Fitting a nanobody to an archaeal helix-turn-helix protein

This site posed a problem of mixed chemistry. Its helices carried leucines and phenylalanines, which favor being covered, close to lysines and acidic residues, which favor water or an opposite charge. A binder had to shield the first kind without stranding the second. The target was a helix-turn-helix type 11 domain-containing protein from an uncultured archaeon, and the binder was a nanobody (VHH).

Target sequence, possibly one domain of the protein: MRRSSLDIKKAILTVLKKEGEVSLRELDIKVNTNYKTIREQVKELEFFKQVEIIKHEKSEKTGRPFTSVKLTE

Starting nanobody: EVQLVESGGGVVQPGGSLRLSCAASGSISSNYLMAWYRQAPGKQRELVALINSNGRAKSADSVKGRFTISRVNAKDTVYLQMNSLRPEDTALYYCYMLQLTKSSLSEYWGQGTLVTVSS

Residues are numbered sequentially along each chain, not by an antibody scheme. All structures and outcomes here were computed, and none was confirmed by experiment.

In the starting model, the binder's CDR1 and CDR2 loops gathered around target F48 and its neighbors, while CDR3 lay against the target helix bearing L6, K10, L13 and T14. Salt bridges joined binder K58 to target E44 and binder E107 to target K10. Each mutant was made from the best design so far.

Mutant 1. N31D changed a CDR1 asparagine that hydrogen-bonded to target Q50. The mutant was predicted to bind more weakly and was set aside. It could not be placed reliably on the target. Aspartate has nearly the shape of asparagine, so the added charge or the missing hydrogen-bond donor was the likely cause.

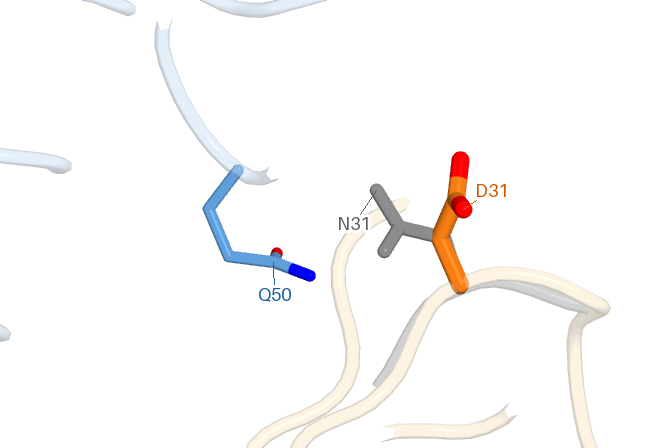
N31D beside target Q50, with the old side chain in gray, the new one in orange and the target in blue. Only one of the repeated predictions is pictured each time, with dashes for its possible hydrogen bonds; the description keeps to bonds found in a majority of the models.

Mutant 2. L33F replaced a CDR1 leucine that rested against target F48 and Q50. This was a predicted gain, and the edit was carried forward. F33 kept those partners and also reached target L6 and L45. Elsewhere, binder Y37 gained a hydrogen bond to target S4, and binder L47 and R56 met target L6 and F48, respectively. The larger ring probably filled nonpolar space between the target's helices.

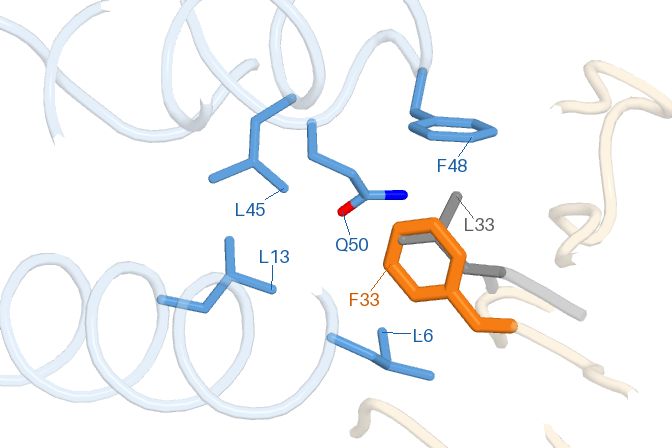
L33F among target L6, L13, L45, F48 and Q50.

Mutant 3. L50A shortened a CDR2 leucine that touched target L6 and F48. A large predicted loss followed, so L50 stayed. No dependable bound arrangement emerged, plausibly because a lone methyl group could not cover those hydrophobic side chains.

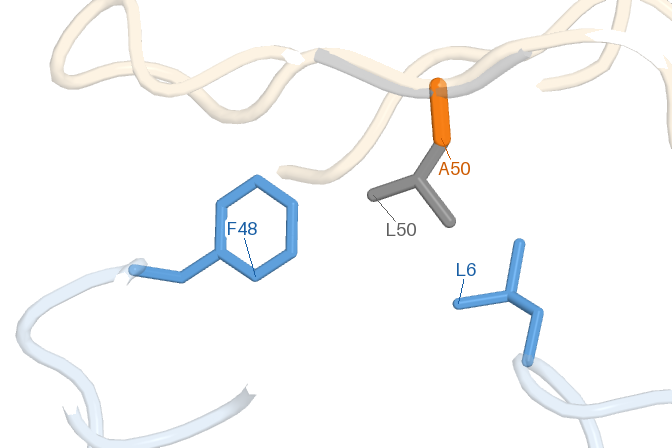
L50A laid onto the earlier design's pose, with target L6 and F48.

Mutant 4. L98M altered a CDR3 leucine lying against target K10. The mutant was a poorer predicted binder and was dropped. M98 still touched K10, and binder L100 gained target L13, but binder F33 and L47 lost target L6, and the Y37 hydrogen bond disappeared. The longer, more flexible methionine may have disturbed how the nanobody sat.

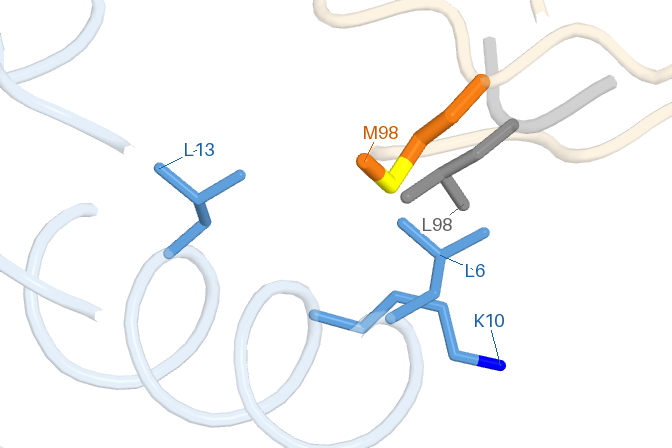
L98M with target L6, K10 and L13.

Mutant 5. L50T and K102M came together. Binder L50 contacted target L6 and F48, while the backbone of K102, in CDR3, hydrogen-bonded to target K17. The pair was predicted to destabilize the complex greatly, and neither edit was kept. The model gave no trustworthy contacts. Given L50A, the small, polar threonine was a reasonable suspect, but its effect could not be separated from that of K102M.

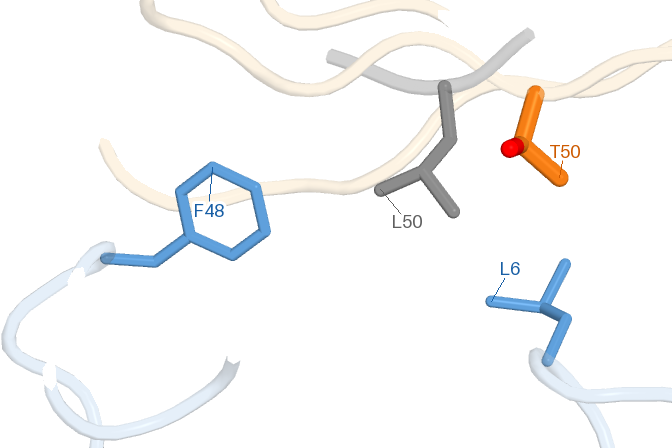
L50T beside target L6 and F48.

Mutant 6. F33G removed the binder ring that touched target L6, L45, F48 and Q50. The mutant was predicted to bind far more weakly, and F33 remained. Glycine only grazed F48, and the nanobody shifted: binder N52 moved its hydrogen bond from the backbone of target F48 to that of F47, and framework contacts with target S4 and L6 were lost. The ring apparently helped set the binder's position.

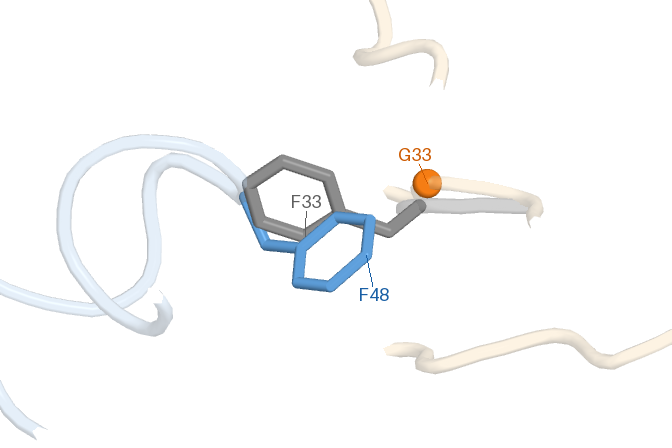
F33G near target F48, with the old binder laid onto the new pose.

Mutant 7. L50I swapped the binder leucine against target L6 and F48 for its isomer. The result was a predicted loss, so leucine was retained. I50 touched the same residues, leaving the outcome unexplained by contacts. Branching nearer the backbone may have made the fit less snug.

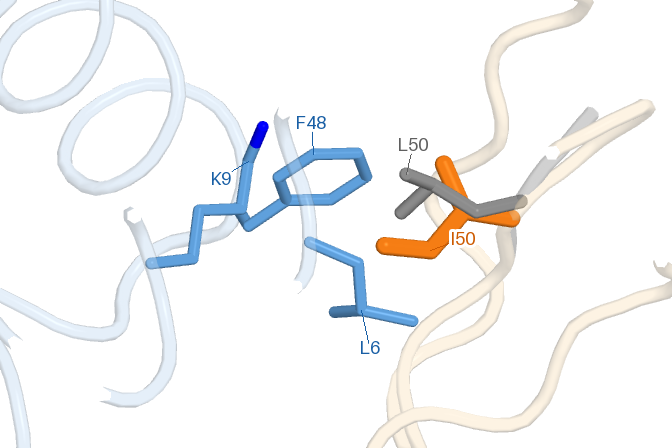
L50I with target L6, K9 and F48.

Mutant 8. L105I made the same swap in CDR3, where the leucine at this stage touched target T14. It was predicted to stabilize the complex and joined L33F in the best design so far. I105 reached target L13, T14 and K17, and binder L100 also met L13. The hydrogen bond to the target F48 backbone passed from binder N52 to N54. Isoleucine's shape seemed to suit this helix face, a reminder that a substitution's effect depends on its surroundings.

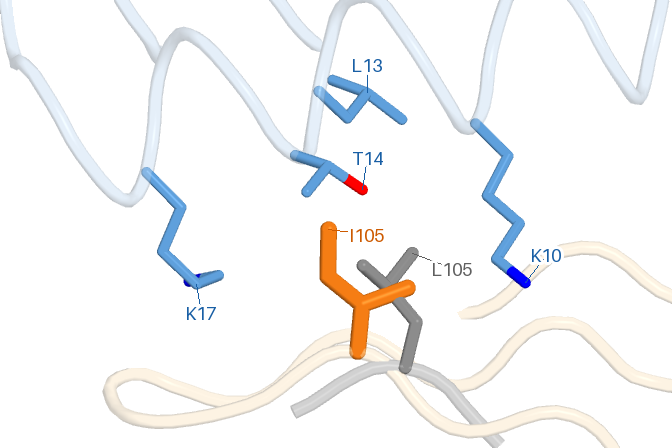
L105I alongside target K10, L13, T14 and K17.

Mutant 9. N52F and N54W put aromatic rings into CDR2. Binder N52 had touched target F48 and hydrogen-bonded to Q50, and N54 had bonded to the F48 backbone. This was a much poorer predicted binder and was discarded. It had no reliable placement. Crowding or lost polar contacts could have been responsible, though neither edit was tested alone.

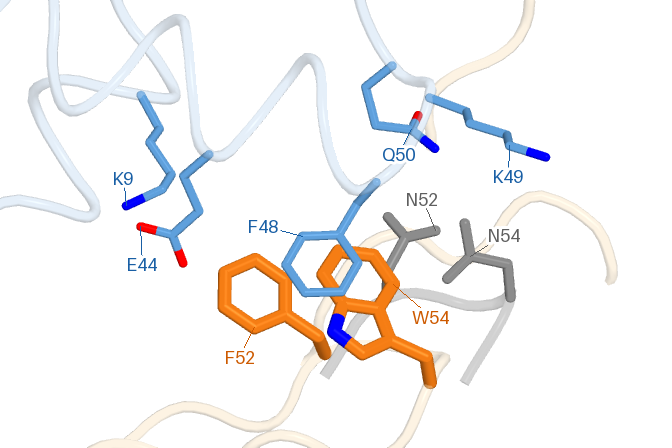
N52F and N54W with target K9, E44, F48, K49 and Q50.

Mutant 10. R56V and K58H replaced two long, basic CDR2 residues. Binder R56 lay along target F47, F48 and the like-charged K49 and hydrogen-bonded to the F47 backbone, while K58 touched target E44 and F48. The predicted loss was large, and both edits were dropped. The binding geometry became uncertain. Shorter side chains may have lacked the reach, or the positive charge near E44 may have been missed.

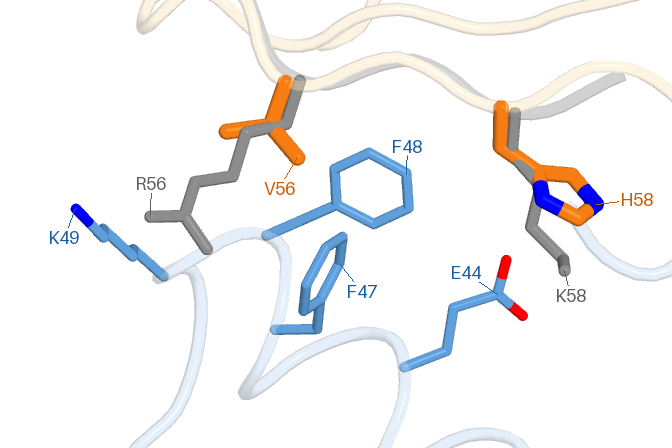
R56V and K58H with target E44, F47, F48 and K49.

Mutant 11. L100I changed a CDR3 leucine that leaned on target L13. Predicted binding was about the same, and the edit was not adopted. I100 merely brushed target L13, K17 and Q50, and binder Q44 lost contact with target M1. Close packing at these spots seemed to contribute little.

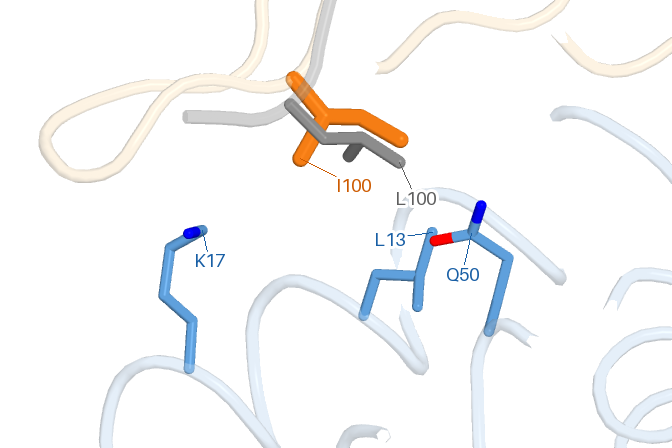
L100I near target L13, K17 and Q50.

Mutant 12. F33N put a small amide in place of the binder ring, which by then contacted target L6, F48 and Q50. The edit was predicted to destabilize the complex severely and was rejected. No credible complex was modelled. Asparagine was probably both too short and too polar for this patch.

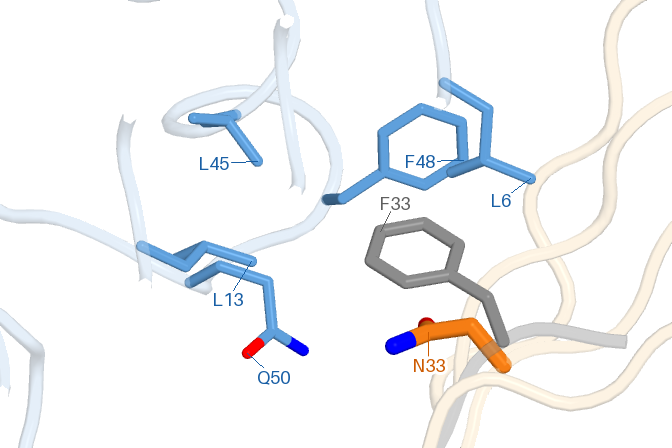
F33N laid onto the earlier design's pose, with target L6, L13, L45, F48 and Q50.

Mutant 13. K58N changed only the binder lysine against target E44 and F48. The mutant was predicted to bind much more weakly, so K58 stayed. Its contacts could not be assigned with confidence. Losing this lysine's length or charge seemed enough to do harm, although that did not clear R56V of a part in mutant 10.

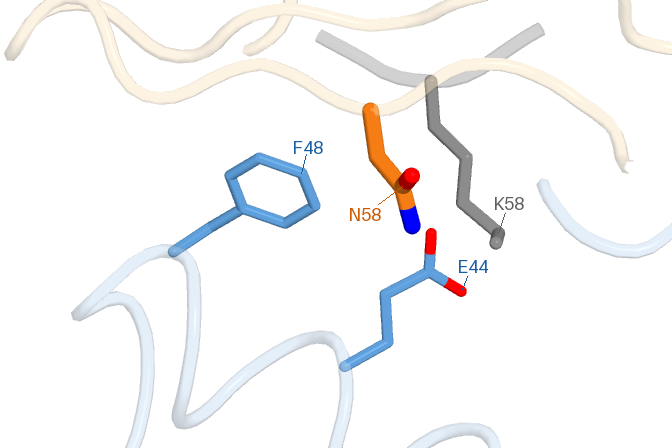
K58N beside target E44 and F48.

Mutant 14. N54D replaced the binder amide that hydrogen-bonded to the target F48 backbone. The prediction was essentially unchanged, and the best design so far kept N54. D54 made only glancing contact with target K49, while binder N52 took over the backbone bond, which may have offset the loss.

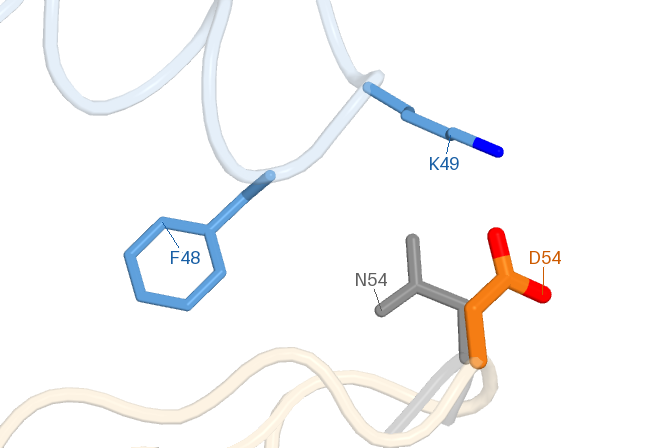
N54D near target F48 and K49.

Mutant 15. F33P exchanged the binder's aromatic contact with target L6, F48 and Q50 for a proline. It brought a large predicted loss and was not kept. The nanobody found no well-defined position. Proline's compact ring probably could not span the same space, and it may also have strained the backbone.

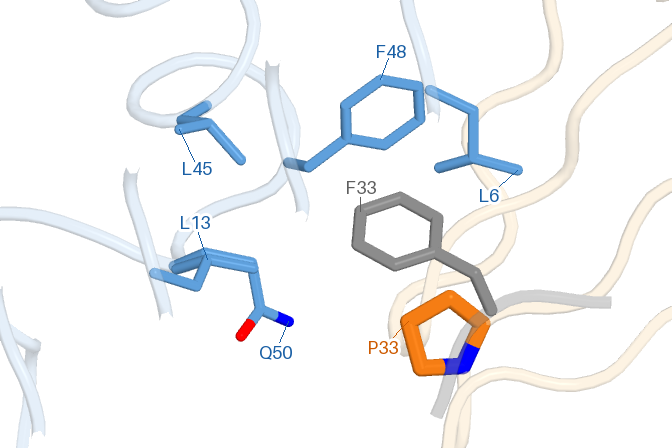
F33P laid onto the earlier design's pose, with target L6, L13, L45, F48 and Q50.

Mutant 16. F33Y added a hydroxyl to the same binder ring, against target L6, F48 and Q50. The mutant was a far poorer predicted binder, and phenylalanine stayed. Without a reliable bound structure, the reason could only be inferred: the ring's tip may have faced a tight, nonpolar space with no room or partner for a hydroxyl.

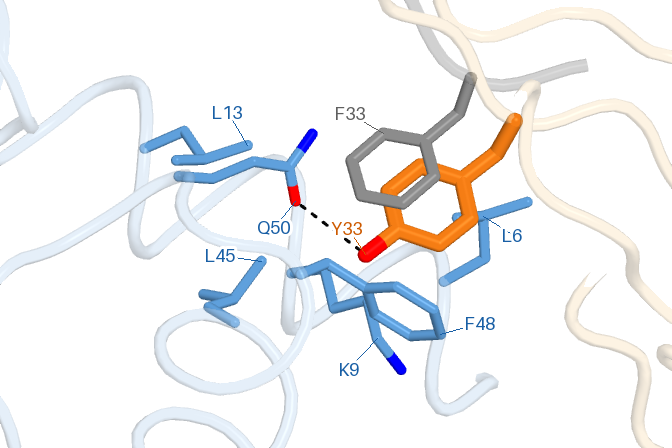
F33Y among target L6, K9, L13, L45, F48 and Q50.

Mutant 17. N54G removed the binder side chain bonded to the target F48 backbone. Predicted binding held about level, and the edit was left out. G54 had no consistent target contact, and binder Q44 lost target M1, but binder N52 again supplied the backbone bond. The side chain at position 54 appeared dispensable.

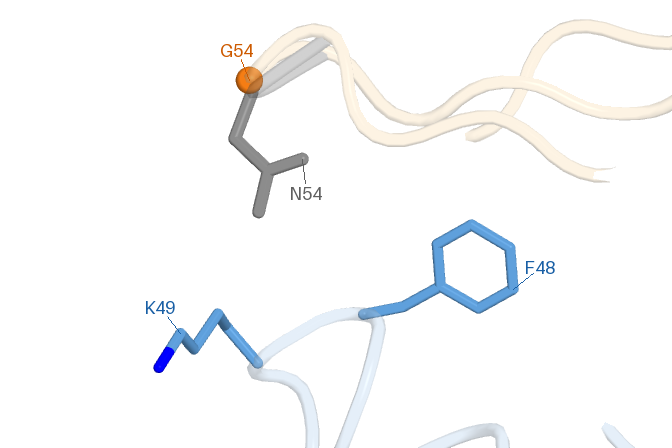
N54G near target F48 and K49.

Mutant 18. N52D and N54Q changed both CDR2 asparagines, the first touching target F48 and bonded to Q50, the second bonded to the F48 backbone. The mutant was predicted to bind more tightly and became the best design so far. D52 still touched F48 but lost the Q50 bond, and Q54 made no lasting contact. Binder Y37 settled against target S4, while binder R56 lost both its bond to the target F47 backbone and its close charge approach to K49. Eased repulsion, perhaps helped by the new negative charge, could explain the gain, but neither edit could be credited alone.

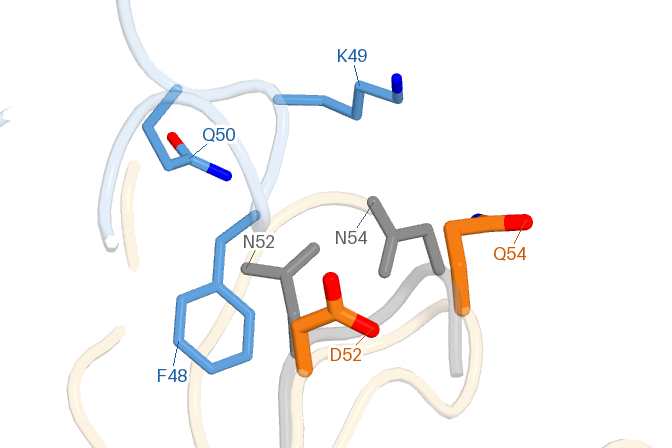
N52D and N54Q with target F48, K49 and Q50.

The best design overall carried L33F, N52D, N54Q and L105I. It was a far better predicted binder than the starting nanobody, and its interface was modelled with confidence.

Final nanobody: EVQLVESGGGVVQPGGSLRLSCAASGSISSNYFMAWYRQAPGKQRELVALIDSQGRAKSADSVKGRFTISRVNAKDTVYLQMNSLRPEDTALYYCYMLQLTKSSISEYWGQGTLVTVSS

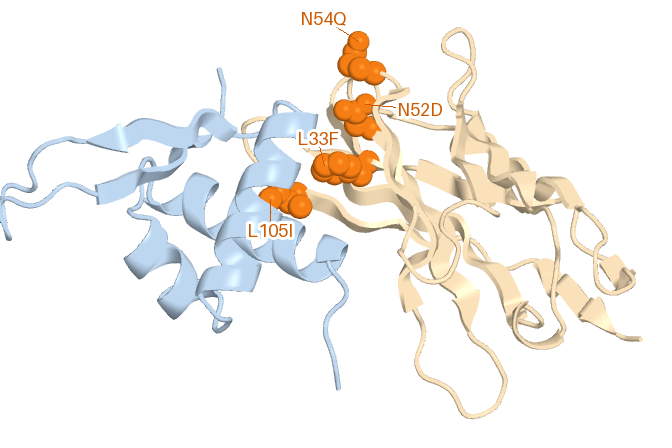
The whole final complex, with the target in pale blue, the binder in pale orange and the side chains that differ from the start as orange spheres.

Above all, the predictions favored closely fitted hydrophobic side chains around target L6 and F48. Phenylalanine did best at binder position 33, and leucine at 50. Along target L13, T14 and K17, isoleucine was preferred at binder position 105, while leucine did better than methionine at 98, against target K10.

Around this core, the predictions favored asparagine at binder position 31, hydrogen-bonded to target Q50, and lysine at 58, which formed a salt bridge with target E44 in the final model. Binder R56 covered target F47 to K49 but was never changed alone, and the salt bridge from binder E107 to target K10 went untested. Aspartate at binder position 52 and glutamine at 54 were favored as a pair, although 54 also tolerated aspartate or glycine, just as 100 tolerated isoleucine.

The binder changes to avoid, by these predictions, were shrinking the ring at 33 or giving it a hydroxyl, shortening or rebranching the leucine at 50, placing aspartate at 31, trading the lysine at 58 for a shorter neutral residue, and putting bulky aromatics at both 52 and 54.